A binder for this site on an archaeal SpoVT-AbrB domain-containing protein faces a mixed chemical problem. Nonpolar side chains lie beside charged ones and exposed backbone, and any polar group that the binder covers needs a partner to replace the water it loses.

The target sequence is: MADIFDNTILCKKCDSKMQKAKIIKNGFVFRAVVCPKCNEKVIHPADGQKYNRFINLKNKEFRVKMRLVGNSYAVSIPKEIVSFMNEQKKIMDDMVKLCFEDMGRLSLSFGELKQRRKE

The starting design, a minibinder of 71 residues, is: DEEEQYKNEIKFMIMLMYNARKNYRAIKKRGGSSMREELRRLRLLYLLAASDPSKSRVRSKLLMFMRRLFQ

All structures and binding effects described here are computed predictions, not measurements. The binder lays its first helix across strand, loop and helical residues of the target. Each round makes one or two mutations in the running best binder, initially the starting design.

Round 1 puts isoleucine in place of Lys11 and tyrosine in place of Phe12, both in the first helix. Predicted binding strength shrinks sharply. Lys11 originally forms a salt bridge with target Glu40 and a hydrogen bond to the backbone of target Lys41, while Phe12 sits among target Ile4, Phe5, Val42 and Pro45. Isoleucine cannot make those polar bonds, but the variant has no reliable modelled placement and the two effects cannot be separated.

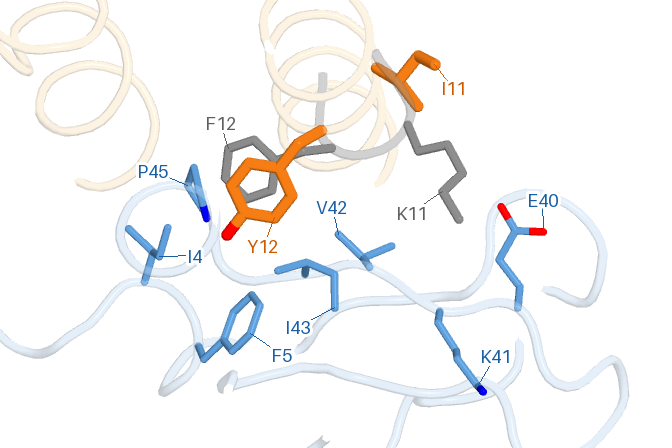
Isoleucine in place of Lys11 and tyrosine in place of Phe12, with old side chains gray, new ones orange, and target residues including Ile4, Glu40 and Lys41 blue. In every panel, a dashed line is a polar contact in that particular model; a bond that most other predictions lack is treated as absent in the text.

Round 2 tries threonine in place of Gln5 and isoleucine in place of Phe12. The computed verdict is a greatly impaired binder. Gln5, early in the first helix, normally rests against target Gly48 and Gln49 and hydrogen-bonds to target Asn52. The new contacts are uncertain. Both replacements are beta-branched, which helices tend to disfavor, and isoleucine may fill the ring's space poorly.

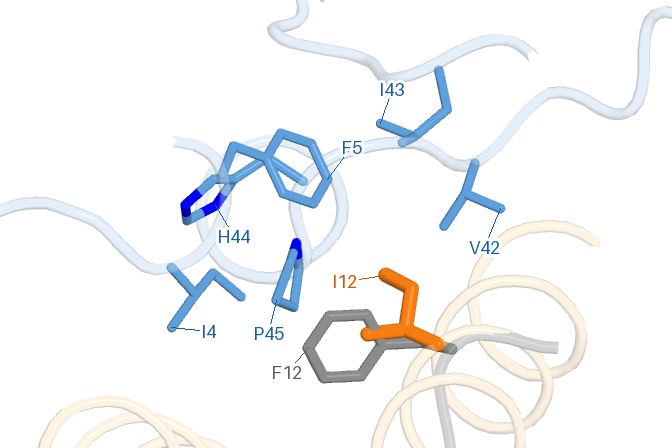
Isoleucine in place of Phe12, with target Ile4, Phe5, Val42 and Pro45.

In round 3, valine in place of Glu2 with leucine in place of Tyr18 is predicted to be highly detrimental. Of these first-helix residues, Glu2 has no stable partner, whereas Tyr18 lies against target Cys11 and Lys12 and hydrogen-bonds to target Asp15. Losing the ring and hydroxyl is the likelier cause, although the variant cannot be positioned with confidence. The starting design remains the running best.

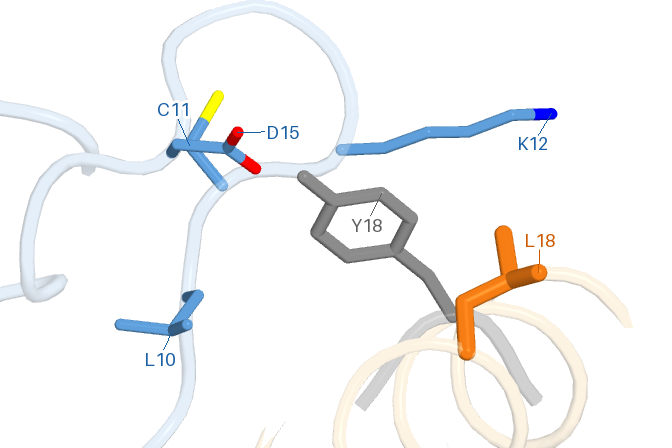
Leucine in place of Tyr18, with target Cys11, Lys12 and Asp15.

Round 4 puts glutamate in place of Ile14, in the first helix, and phenylalanine in place of Lys55, in a loop. Predicted binding strength grows greatly. Where Ile14 merely leans on target Lys12, glutamate forms a salt bridge with it. Lys55 has no lasting contact, but phenylalanine reaches target Pro45. Binder Tyr46 and Ser54 also gain contacts, while binder Lys11 loses its backbone hydrogen bond. Charge pairing, nonpolar burial or both could explain the gain, and both mutations are carried forward.

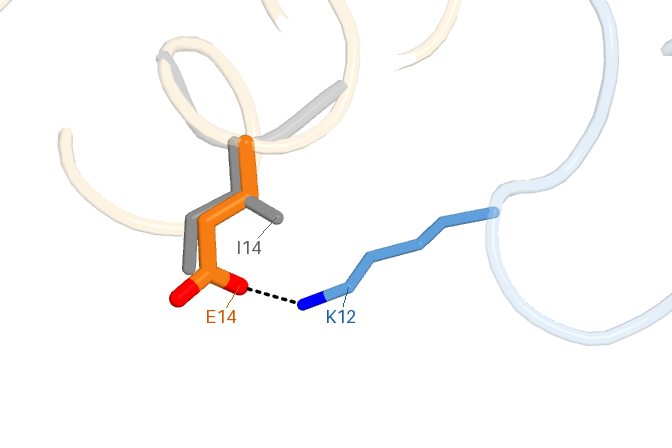
Glutamate in place of Ile14, with target Lys12.

Round 5 tries lysine in place of Leu48, in the second helix. The computed verdict is an equivalent binder. Leucine rests on target Met1, which lysine only grazes, so this contact at the chain's end seems to contribute little. As with every tie, the running best stays.

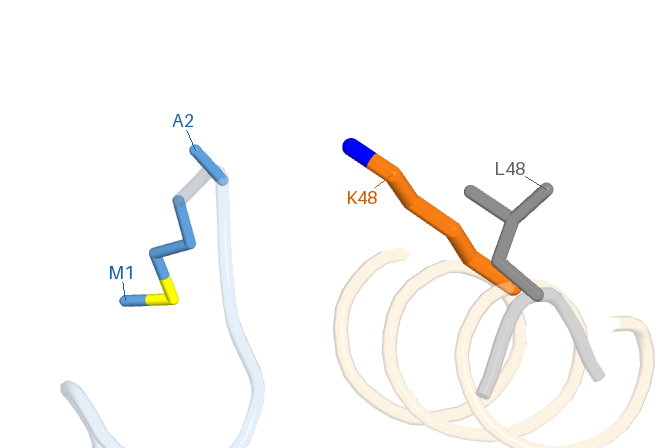
Lysine in place of Leu48, with target Met1 and Ala2.

In round 6, glutamine in place of Asp1 is predicted to be neutral. The aspartate, at the binder's tip, has no regular partner, and glutamine just brushes target Asn52. Hydrogen bonds shift at binder Gln5 and Lys11 without apparent net benefit.

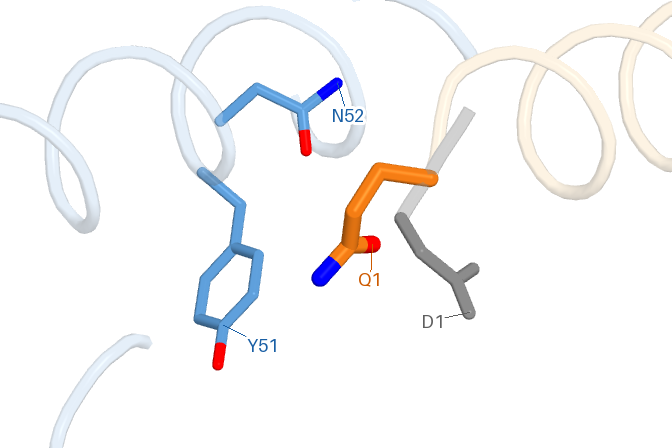
Glutamine in place of Asp1, with target Tyr51 and Asn52.

Round 7 puts serine in place of Leu45, in the second helix, and predicted binding strength shrinks. Leucine covers target Ile4 and Asn7, while serine offers only a hydrogen bond to that asparagine. Here the new bond apparently fails to repay the lost packing.

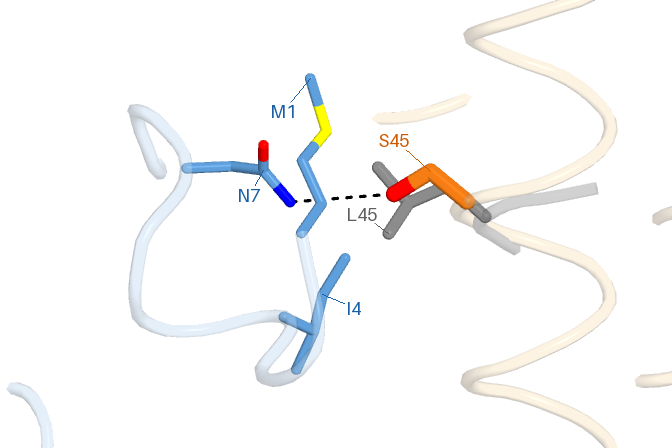
Serine in place of Leu45, with target Met1, Ile4 and Asn7.

Round 8 tries leucine in place of Met15, midway along the first helix. The modelled result is a comparable binder. Both side chains nestle against target Ile9, Met18 and Val42, suggesting that this patch accepts either shape of similarly sized nonpolar residue.

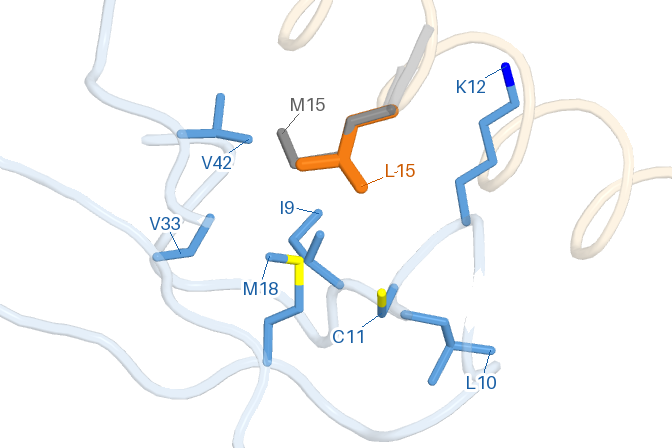
Leucine in place of Met15, with target Ile9, Met18, Val33 and Val42.

In round 9, serine in place of Gln5 is expected to make little difference to binding. Serine keeps glutamine's hydrogen bond to target Asn52, so a short polar side chain appears sufficient.

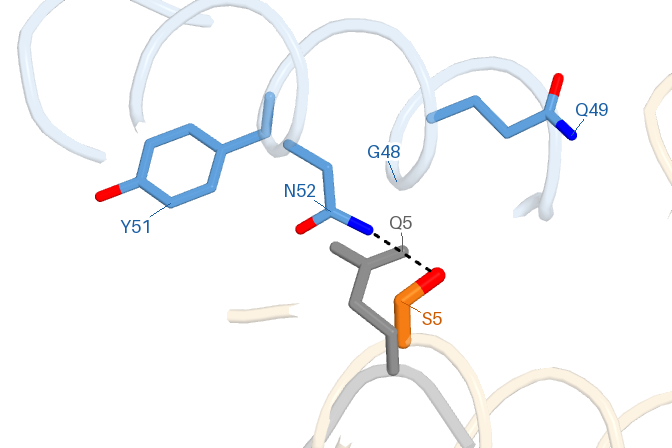
Serine in place of Gln5, with target Gly48, Gln49 and Asn52.

Round 10 puts alanine in place of Leu45, and computed binding strength falls. Alanine keeps neither of leucine's contacts with target Ile4 and Asn7, and binder Leu48 also leaves target Met1. Since a small polar residue and a small nonpolar one both lose ground, bulk is probably what counts in this background.

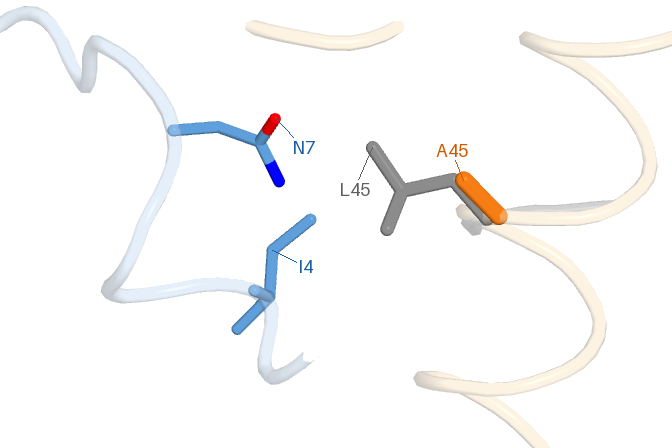
Alanine in place of Leu45, with target Ile4 and Asn7.

Round 11 combines alanine in place of Leu16 with leucine in place of Ala49. The predicted verdict is an equivalent binder. These positions approach target Ile4 from the first and second helices respectively. Ala16 nearly loses that contact and binder Leu45 gives it up, while Leu49 maintains it. Added bulk on one helix may offset its removal from the other.

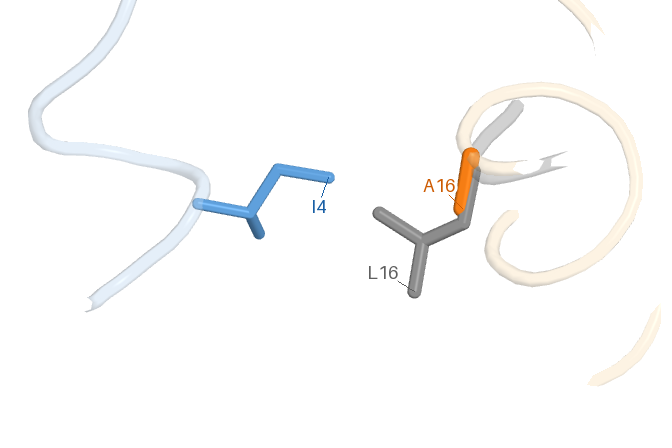
Alanine in place of Leu16, with target Ile4.

In round 12, isoleucine in place of Pro53, in the loop after the second helix, is predicted to be beneficial. Either residue only skims target Gln49, so local contacts do not explain the gain. Elsewhere, binder Gln5 moves its hydrogen bond from target Asn52 to the backbone of target Pro45, binder Glu9 settles against that proline, and binder Lys11 regains its bond to the backbone of target Lys41. Removing proline's constraint may let the binder seat differently. This variant becomes the running best.

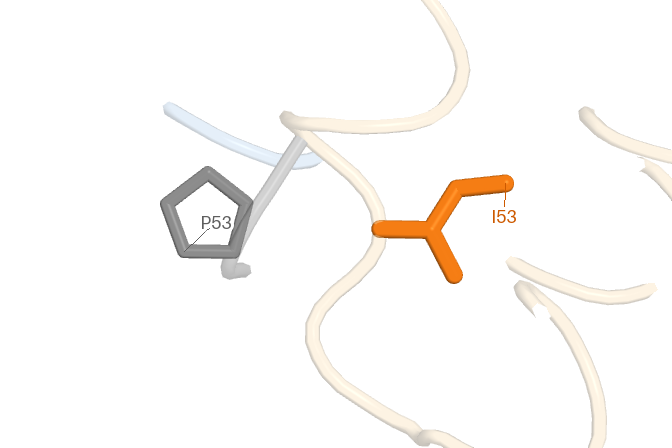
Isoleucine in place of Pro53, with the old binder superimposed on the new pose.

Round 13 puts glutamate in place of Tyr18 and lysine in place of Asn19, neighbors in the first helix. Predicted binding strength drops steeply. Glutamate keeps none of tyrosine's contacts and may be repelled by target Asp15. Asn19 fits against target Ile9 and Leu10 and hydrogen-bonds to the latter's backbone; lysine instead lies along target Asn7 and Ile9 and bonds to the backbone of target Thr8. Either mutation could be responsible.

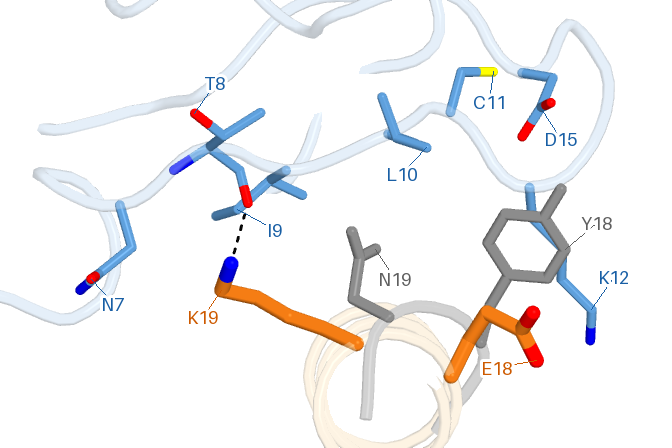
Glutamate in place of Tyr18 and lysine in place of Asn19, with target Asn7 through Lys12 and Asp15.

Round 14 tries tyrosine in place of Asp1 and alanine in place of Asn19. The computed verdict is a severely impaired binder. Tyrosine gains contact with target Asn52, but alanine loses the backbone bond and hardly reaches target Leu10. The salt bridge from binder Glu14 also disappears. Together with round 13, this suggests that Asn19 anchors the helix, though neither round isolates it.

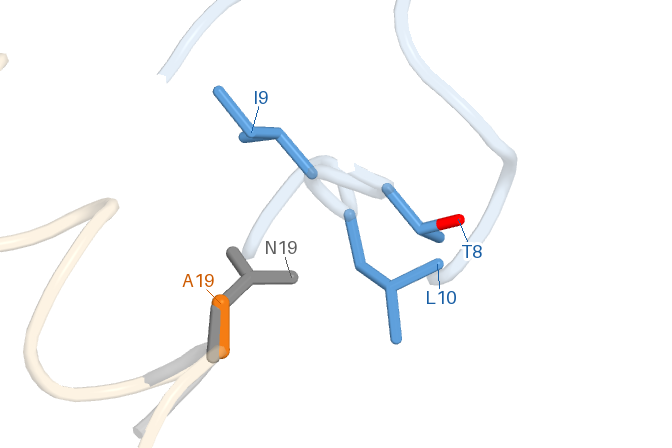
Alanine in place of Asn19, with target Thr8, Ile9 and Leu10.

In round 15, glutamine in place of Glu9 with leucine in place of Phe12 is predicted to be detrimental. Glutamine largely withdraws from target Pro45. Leucine still meets target Val42 and Pro45 but misses target Ile4 and Phe5, which suggests that spanning this patch takes a ring. Both first-helix mutations may share the cost.

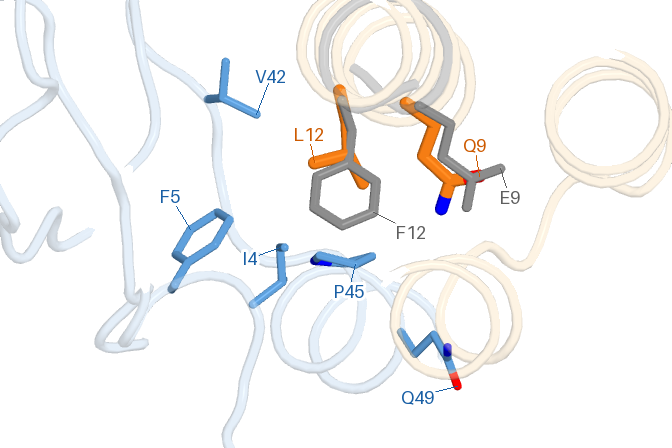
Glutamine in place of Glu9 and leucine in place of Phe12, with target Ile4, Phe5, Val42 and Pro45.

Round 16 again puts serine in place of Leu45, now alongside binder Ile53, and predicted binding strength persists. Serine scarcely reaches target Ile4, and binder Leu16 and Tyr46 lose hold of it too, so the contacts do not readily explain the tolerance. In this running best Leu45 already lacks its contact with target Asn7, perhaps leaving less to lose than in round 7.

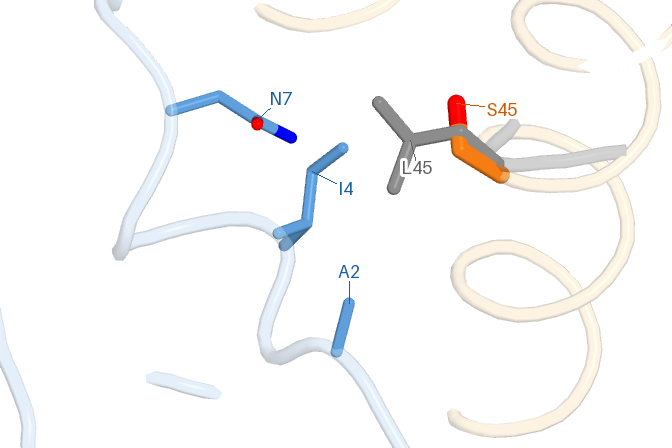
Serine in place of Leu45, with target Ala2, Ile4 and Asn7.

Round 17 tries tyrosine in place of Phe12 alone. The modelled verdict is an equivalent binder. Tyrosine preserves the ring's contacts with target Ile4, Phe5, Val42 and Pro45. This turns suspicion in round 1 toward the loss of binder Lys11, although the backgrounds differ.

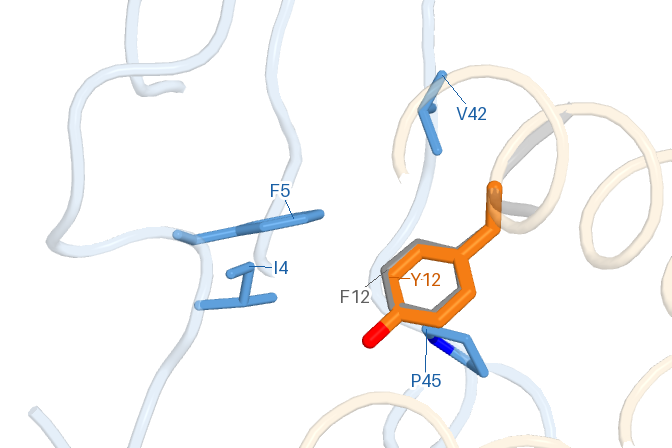
Tyrosine in place of Phe12, with target Ile4, Phe5, Val42 and Pro45.

In round 18, methionine in place of Leu48 is predicted to be neutral. Leucine here only grazes target Ala2, while methionine rests on target Met1. As in round 5, contact with the target's amino terminus seems to count for little.

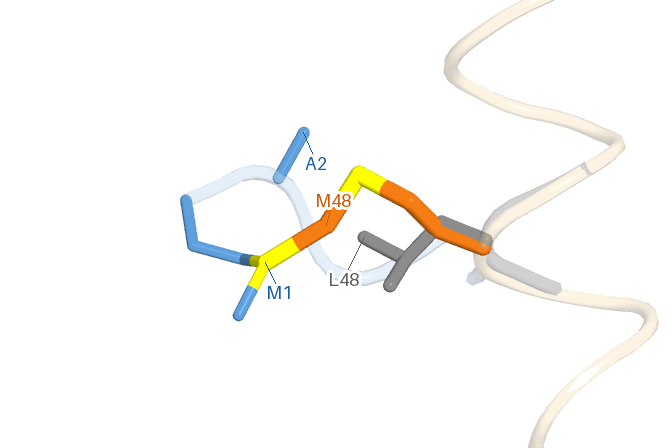
Methionine in place of Leu48, with target Met1 and Ala2.

The best design overall comes from round 12 and is predicted to bind far better than the start, with a confidently modelled interface. It carries glutamate in place of Ile14, isoleucine in place of Pro53 and phenylalanine in place of Lys55.

Its sequence is: DEEEQYKNEIKFMEMLMYNARKNYRAIKKRGGSSMREELRRLRLLYLLAASDISFSRVRSKLLMFMRRLFQ

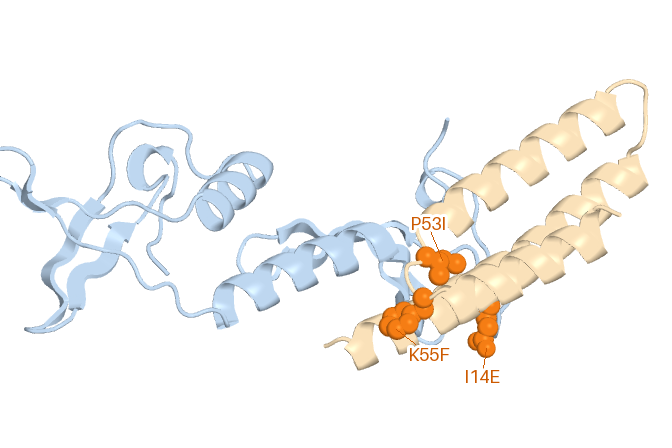
The whole complex, with the target pale blue, the binder pale orange and side chains that differ from the start as orange spheres.

The predictions favor a first helix with a nonpolar center: phenylalanine or tyrosine at binder position 12 to span target Ile4, Phe5, Val42 and Pro45, and methionine or leucine at 15. Around it they favor matched polar groups. Binder Asn8, Lys11 and Asn19 bond to target backbone, binder Glu14 pairs with target Lys12, and binder Tyr18 and Lys22 engage target Asp15. These polar roles are inferred from contacts and, in some cases, paired mutations.

Beyond that helix, the predictions favor isoleucine over proline at binder position 53, phenylalanine at 55 together with glutamate at 14, and leucine as the safer choice at 45. Positions 1 and 48 appear permissive, and 5 accepts serine. They argue against a nonaromatic residue at 12 and against giving up the hydrogen bonds at 11, 18 and 19.